Side-chain changes in a minibinder against a DUF2147 protein

A phenylalanine on a strand, next to a glycine and near several arginines, marks the site considered here on a DUF2147 domain-containing protein from Acidithiobacillus. Nothing below is measured; every structure and every effect on binding is a prediction.

Target sequence: MLKKTLFAIIALGTSGLAFAATPYAGKWEARFSGGDQGHCAIQIRVSGRLTGICHGRKESNTPFQVAGFVRGSTIHFGIAGTGAKFAGYLKGDHGKGTWRNTGDGGTWSVNKDAY

Starting minibinder, 92 residues: SELSEEEKAQADANWNVPFFIGLLEADIGDAAEKAAQGSKAGYDNYKKVLVDAYKKLKKEKKKYKGKVSDSVLKDLDNTLKKVKEQYKKVTQ

Here is the predicted structure of the unmutated complex.
């Protein structure tokens, strides 16, 4: 009874399985290039929630925090408010996409840490 | 010029609203995971998270109606419907 209800609850994300955790949970390393260059250390939770810390070369070496999500195979993250926006997709242990900021942008790739 | 202030605002909204939805679904997912552990407190919190999510989605839709693309508005509507249906099942 409760199992069936909770099973149905977890299916909100339109997945084919009620309790399908994102297969992309874990630690990932991203690299971005274009108008700026840098890297991000990213953690993806079973729920799809994403947090990370990035370093860009043009903005001095001050790290910046990003937040976002994985929803299906799509990945979105950015700085709260008006900062850089990263969007793309994941497949297996890899991913890629584009990023944009005001008057700036580029591409990024991401790889899942072996461990 | 090529992009009016209204067109820039719509481009920003077409990014921000799906981002809001995705984060909200992650919040629901976190709460559902805790509720699956079987405690009454987890189940009660899940119901509260669904009510809060519904209210936030309605507010977001009202704020951005006519200011986002049709596909973004449809995503808002579909998400509202799913949260409402889930809440009904949990409280029946």
């Amino acid at each position: 009874m409760l199992k069936k209800t909770l099973f149905a609850i977890i299916a909100l994300g339109t997945s084919g399985l009620a309790f399908a955790a994102t297969p992309y949970a874990g630690k990932w390393e991203a690299r971005f290039s274009g108008g700026d260059q840098g890297h991000c250390a990213i953690q993806i939770r079973v729920s799809g929630r994403l947090t990370g810390i990035c370093h860009g070369r043009k903005e001095s070496n001050t790290p910046f925090q990003v937040a976002g999500f994985v929803r299906g195979s799509t990945i979105h993250f950015g700085i709260a408010g008006t900062g850089a926006k990263f969007a793309g997709y994941l497949k297996g242990d890899h991913g890629k996409g584009t990023w944009r900021n005001t008057g700036d942008g580029g591409t990024w790739s991401v790889n899942k840490d072996a461990y | 010029s090529e992009l009016s202030e209204e067109e820039k605002a719509q481009a920003d909204a077409n990014w921000n609203v799906p981002f809001f939805i995705g984060l909200l679904e992650a919040d629901i997912g976190d709460a559902a995971e805790k509720a699956a552990q079987g405690s009454k407190a987890g189940y009660d919190n899940y119901k509260k998270v669904l009510v809060d999510a519904y209210k936030k989605l309605k507010k977001e839709k009202k704020k951005y109606k006519g200011k986002v693309s049709d596909s973004v508005l449809k995503d808002l509507d579909n998400t509202l419907k799913k949260v409402k249906e889930q809440y009904k099942k949990v409280t029946q």

In the starting model, helix 1 of the binder lies across the target's strands. Binder Phe19 and Leu23 rest on target Gly68 and Phe69, and binder Trp15 lies against target His76, Lys85 and Ala87. Binder Glu25 and Asp75 form salt bridges with target Arg71, while binder Asp27 and Asp30 pair with target Arg49. Both chains have a Phe19, so keep the two apart as you read.

1. In terms of binding the target, G22L is predicted to make the binder far inferior to the starting design. Binder Gly22, in helix 1, only grazes target Phe69, and with leucine there the complex has no reliable modelled arrangement. Glycine has just a hydrogen for a side chain, so a likely reason is that the helix passes too close to the target to admit leucine.

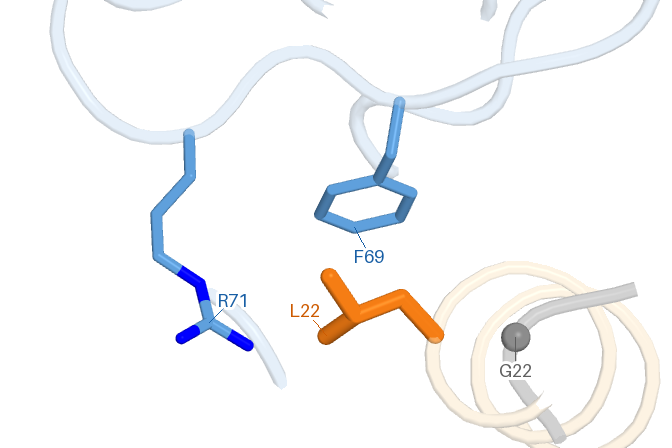
G22L is shown beside target Phe69 and Arg71, with the old side chain gray, the new one orange and target residues blue. The close-ups each come from a single predicted structure, whose polar contacts are dashed; some don't hold up in repeat predictions, and the text doesn't count them.

2. The K82I mutant is expected to show weaker binding than the starting design. Neither lysine nor isoleucine at this helix 3 position keeps a lasting contact with the target. The binder shifts, however, parting its Tyr43 from target Leu2 and its Val90 from target Ile9. Contacts at position 82 itself do not explain the result.

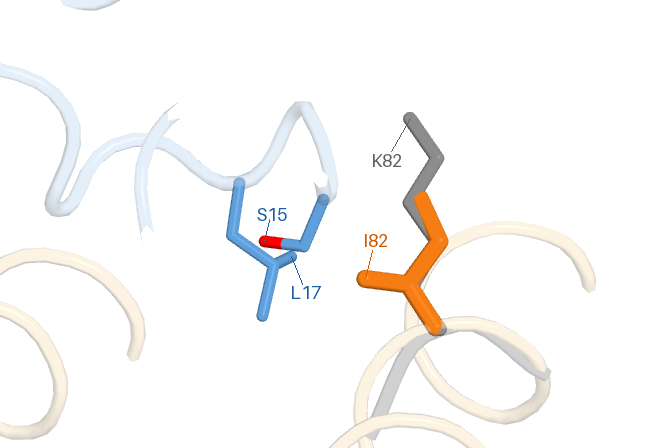
K82I is shown near target Ser15 and Leu17, with the old binder laid onto the new pose.

3. Adding K82F to the binder should make predicted binding weaker. The lysine has no stable partner on the target, yet with phenylalanine the binder cannot be placed with confidence. Both hydrophobic replacements fare worse, which may mean that this part of helix 3 prefers a flexible, charged residue. The starting design stays.

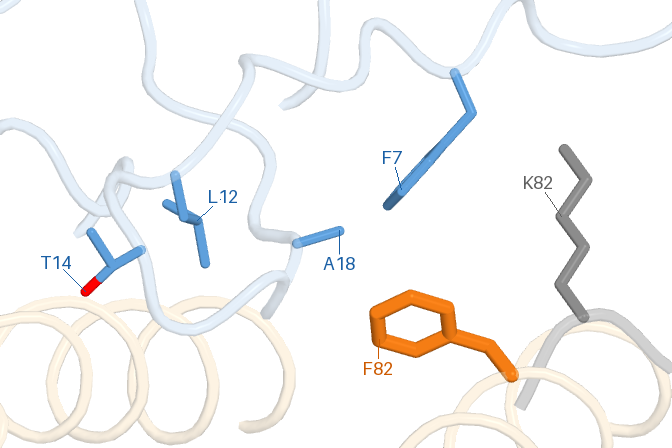
K82F is shown with target Phe7, Leu12, Thr14 and Ala18.

4. Q86E is worth a look, because it improves predicted binding to the target. Binder Gln86, in helix 3, only brushes target Ile9, whereas the glutamate lies against target Phe19 in a shifted pose. Binder Tyr43 loses target Leu2, and binder Val90 loses target Ile9. K82I loses these too, so the new packing is the likelier source of the gain. Q86E is carried forward.

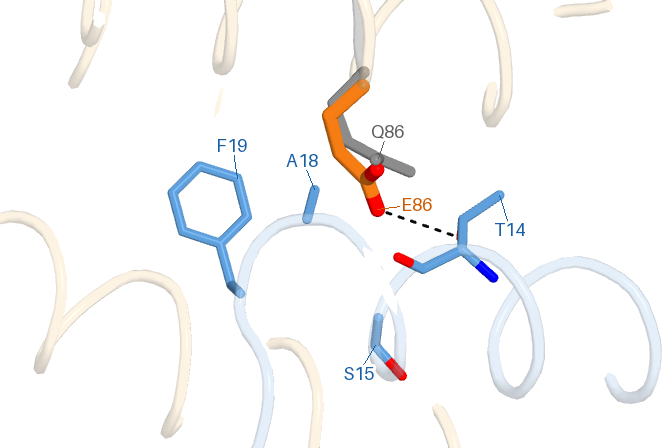
Q86E is shown with target Thr14, Ser15, Ala18 and Phe19, with the old binder laid onto the new pose.

5. For the mutant with E25D and E86L, the computed affinity declines against the best design so far. Binder Glu25, in helix 1, lies along target Phe19 and Arg71; the shorter aspartate keeps the salt bridge to Arg71 but not the packing. Binder Leu86 leaves target Phe19 and scarcely reaches target Gly13. The pose shifts, and binder Ile28 also loses that ring. Uncovering it is a plausible cause, though neither change can be singled out.

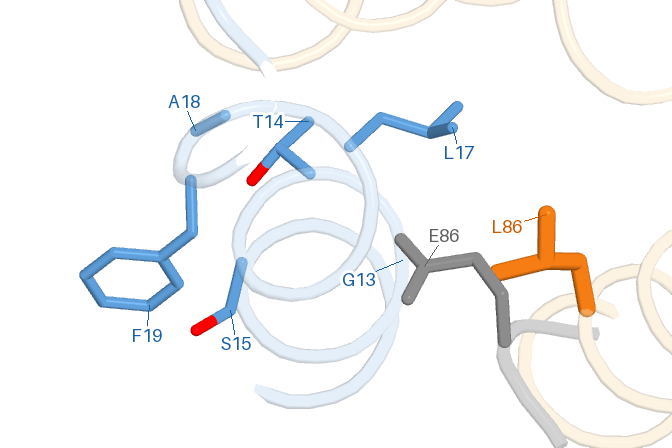
E86L is shown with nearby target residues, including Gly13, Ala18 and Phe19.

6. Together, Y46W and D75V are predicted to make the binder far inferior to the best design so far. Binder Tyr46, in helix 2, makes only a glancing contact with target Phe19, while Asp75, in helix 3, pairs with target Arg71. The mutant has no dependable pose. Valine cannot form the salt bridge and tryptophan needs more room, so either or both may be responsible.

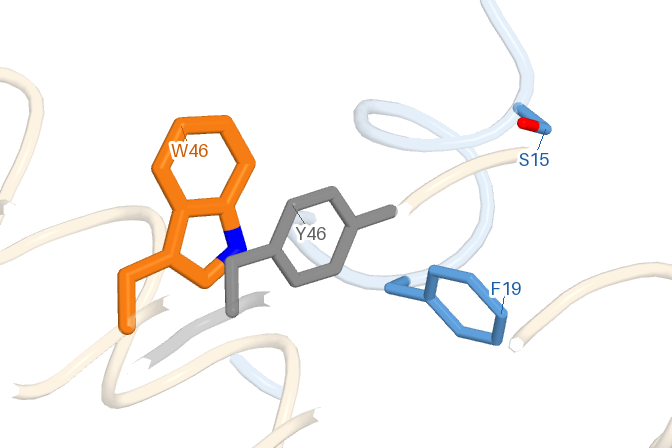
Y46W is shown with target Ser15 and Phe19.

7. The mutant with G22F and D30Q is expected to bind much more weakly than the best design so far. In helix 1, Gly22 skims target Phe69 and Arg71, while Asp30 forms salt bridges with target Arg45 and Arg49 and a hydrogen bond to Ser47. No convincing complex emerges after the changes. Crowding at position 22 would fit G22L, but neutral glutamine also gives up the charge pairing.

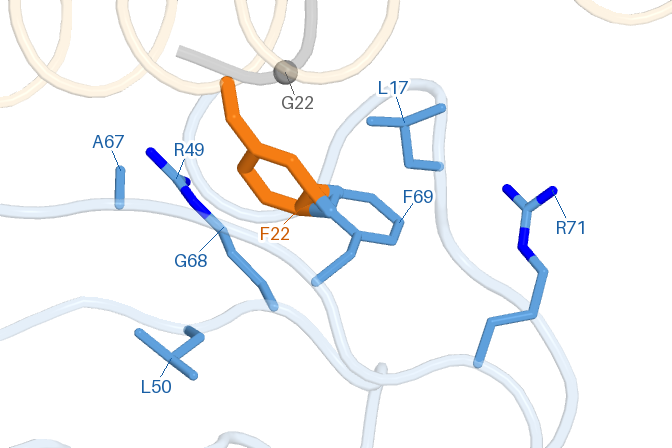
G22F is shown among target residues including Arg49, Gly68, Phe69 and Arg71.

8. Adding F19Y and Y43Q should make modelled binding weaker. Binder Phe19, in helix 1, covers target Gly68, Phe69, His76 and Phe77. Tyrosine instead sits against target Ala67 and Phe69 and hydrogen-bonds to the Ala67 backbone. Binder position 43, in helix 2, has no persistent contact before or after. Suspicion falls on the tyrosine, although this pair alone cannot settle the matter.

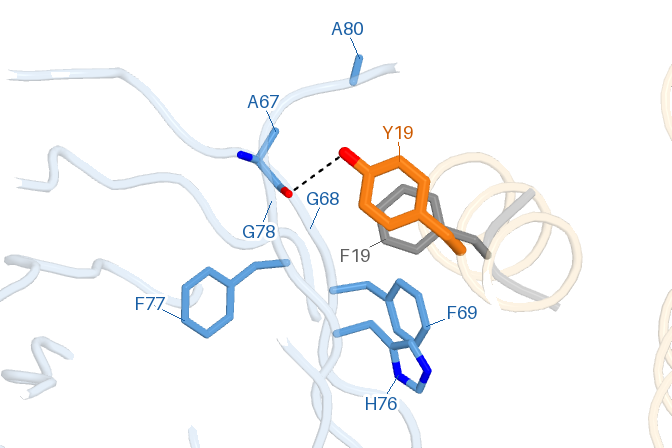
F19Y is shown with target residues including Ala67, Phe69, His76 and Phe77.

9. F19Y alone deserves attention, because it impairs predicted binding. The ring now meets target Ala67 and Gly68, leaving Phe69, His76 and Phe77. The pose shifts, and binder Leu23 loses target Phe69. One added hydroxyl is therefore enough to do harm in the model, probably because a polar tip sits poorly in this aromatic patch. The binder keeps Phe19.

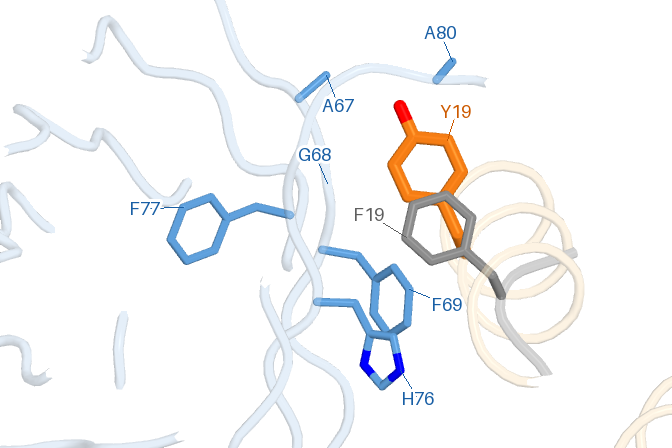
F19Y is shown with target Ala67, Gly68, Phe69, His76, Phe77 and Ala80.

10. For the E25A mutant, the predicted affinity declines. Alanine hardly reaches target Phe19 and Arg71, and the salt bridge is gone. Binder Phe19 gains target Ala67, but binder Leu23 loses target Phe69 and binder Glu86 loses target Phe19. Read alongside the aspartate mutant, this suggests that glutamate supplies useful length as well as charge.

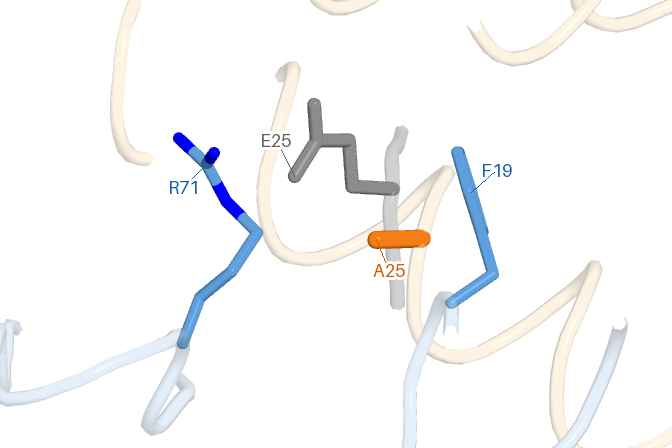
E25A is shown with target Phe19 and Arg71.

11. In terms of binding the target, L23M is predicted to make the binder superior to the best design so far. Methionine at this helix 1 position rests on target Gly68 and Phe69, just as leucine does, so the list of partners does not explain the gain. Its flexible, unbranched chain may follow the flat surface over the glycine more closely. L23M is kept along with Q86E.

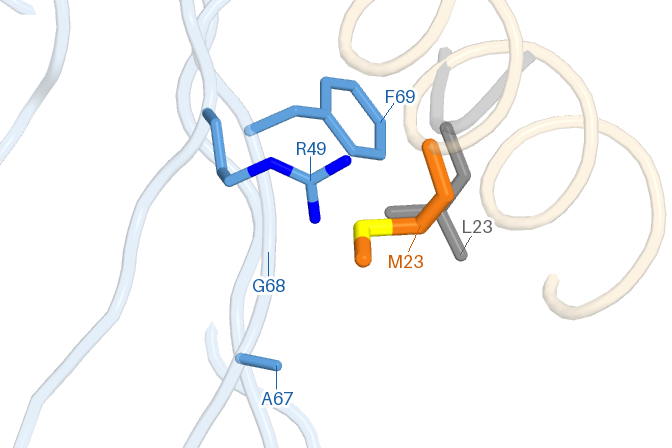
L23M is shown with target Arg49, Ala67, Gly68 and Phe69.

12. The mutant with P18T and Y43L is expected to show much stronger binding than the best design so far. Binder Pro18, in helix 1, only grazes target Phe69, whereas threonine settles against target His76. Binder Tyr43 brushes target Leu12, and its replacement has no steady partner. The pose shifts so that binder Thr79 hydrogen-bonds to target Arg71, although binder Lys82 brings a like charge near that arginine. Proline lacks the backbone NH used in helical hydrogen bonds, so removing it may help, but neither change is tested alone. Both are carried forward.

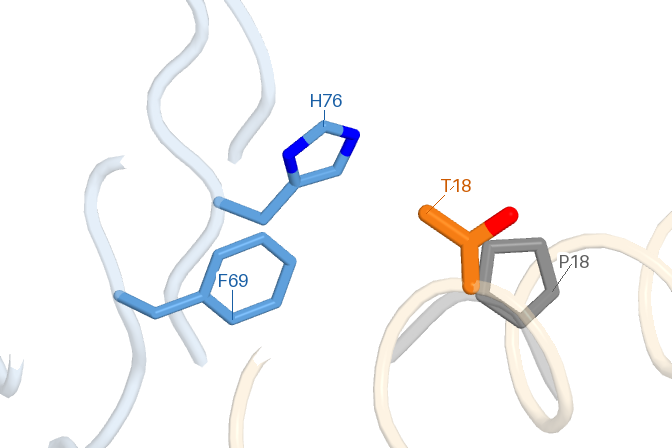
P18T is shown with target Phe69 and His76.

13. Adding A32G should leave predicted binding about the same. Binder Ala32, in helix 1, lightly touches target Ile10, and glycine has no lasting contact. Elsewhere, binder Asp12 gains a salt bridge with target Lys85, without a clear net benefit. The methyl group seems to matter little to the interface, and the change is not kept.

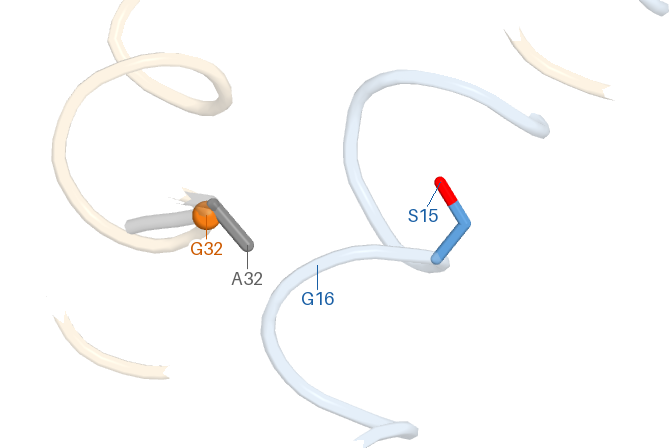
A32G is shown with target Ser15 and Gly16.

14. G22V is worth a look, because it severely impairs computed binding. Binder Gly22 still skims target Phe69 and Arg71, and valine leaves the complex without a trustworthy pose. Valine is smaller than leucine but branches right beside the backbone, where space appears to be scarce.

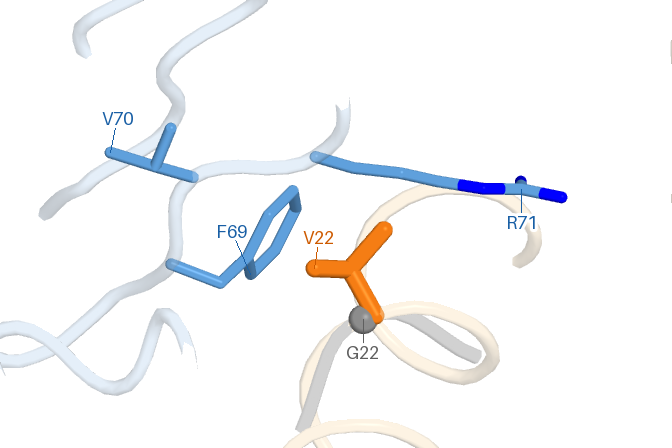
G22V is shown with target Phe69, Val70 and Arg71.

15. For the D27E mutant, the modelled affinity holds roughly steady. Binder Asp27, in helix 1, forms a salt bridge with target Arg49, which the longer glutamate merely brushes. Binder Asp12 meanwhile pairs with target Lys85, perhaps offsetting the loss. Keeping a charge does not guarantee keeping its geometry. Asp27 stays.

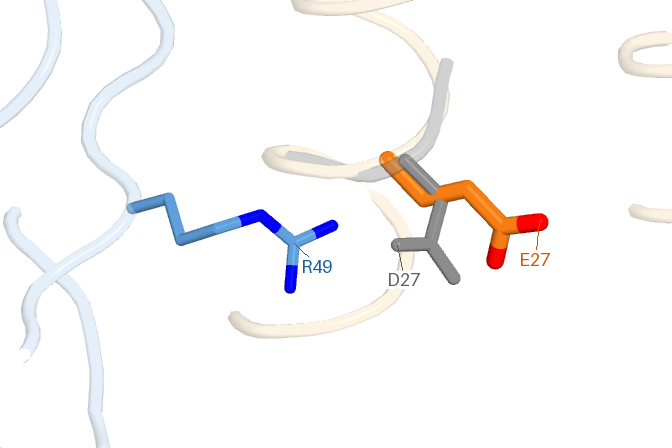
D27E is shown with target Arg49.

16. G22Y is predicted to make the binder far inferior to the best design so far. Where glycine passes close to target Phe69 and Arg71, tyrosine yields no credible complex. Aliphatic and aromatic replacements behave alike here, which points to a lack of room more than to any particular chemistry.

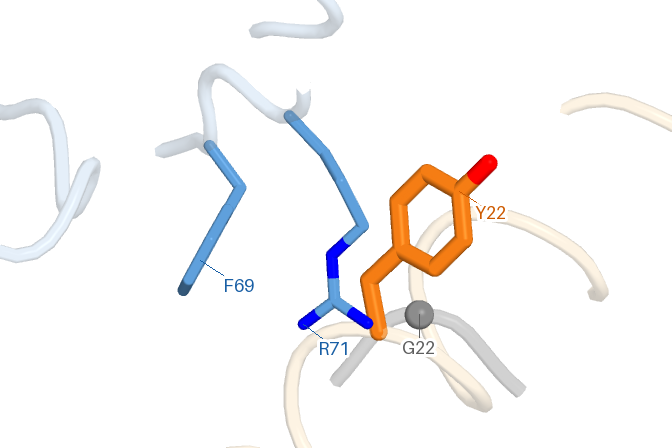
G22Y is shown with target Phe69 and Arg71.

The best design overall carries P18T, L23M, Y43L and Q86E. It is predicted to bind far better than the start, and its interface is modelled with confidence.

Final sequence: SELSEEEKAQADANWNVTFFIGMLEADIGDAAEKAAQGSKAGLDNYKKVLVDAYKKLKKEKKKYKGKVSDSVLKDLDNTLKKVKEEYKKVTQ

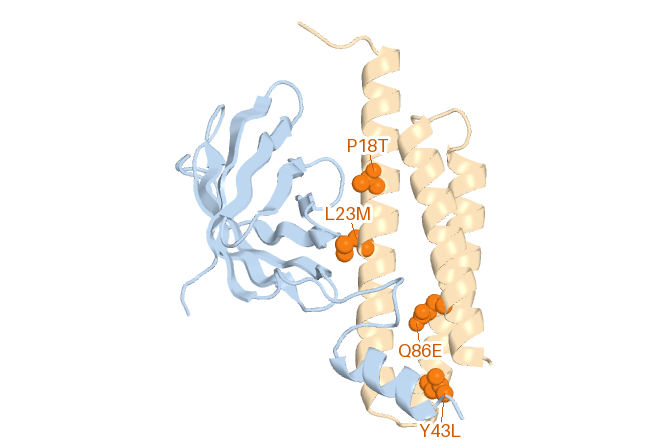
The whole final complex is shown with the target pale blue, the binder pale orange and the side chains that differ from the start as orange spheres.

Against this target, the predictions favor a helix lying close across the strands, with glycine at binder position 22. Around it they favor phenylalanine at 19 and methionine at 23 over target Gly68 and Phe69, with binder Trp15 and Thr18 against target His76. The threonine is supported only in company with Leu43.

Acidic side chains meet the surrounding arginines in the final model: binder Glu25 and Asp75 pair with target Arg71, binder Asp27 and Asp30 with target Arg49, and binder Asp12 with target Arg100. Target Phe19 is covered by binder Glu25, Ile28, Lys82, Val83 and Glu86, and glutamate is the favored choice among those tried at 25 and 86. The predictions argue against bulk at binder position 22, a hydroxyl on the ring at 19, a shortened side chain at 25 and, at least in the starting design, a hydrophobic replacement for Lys82.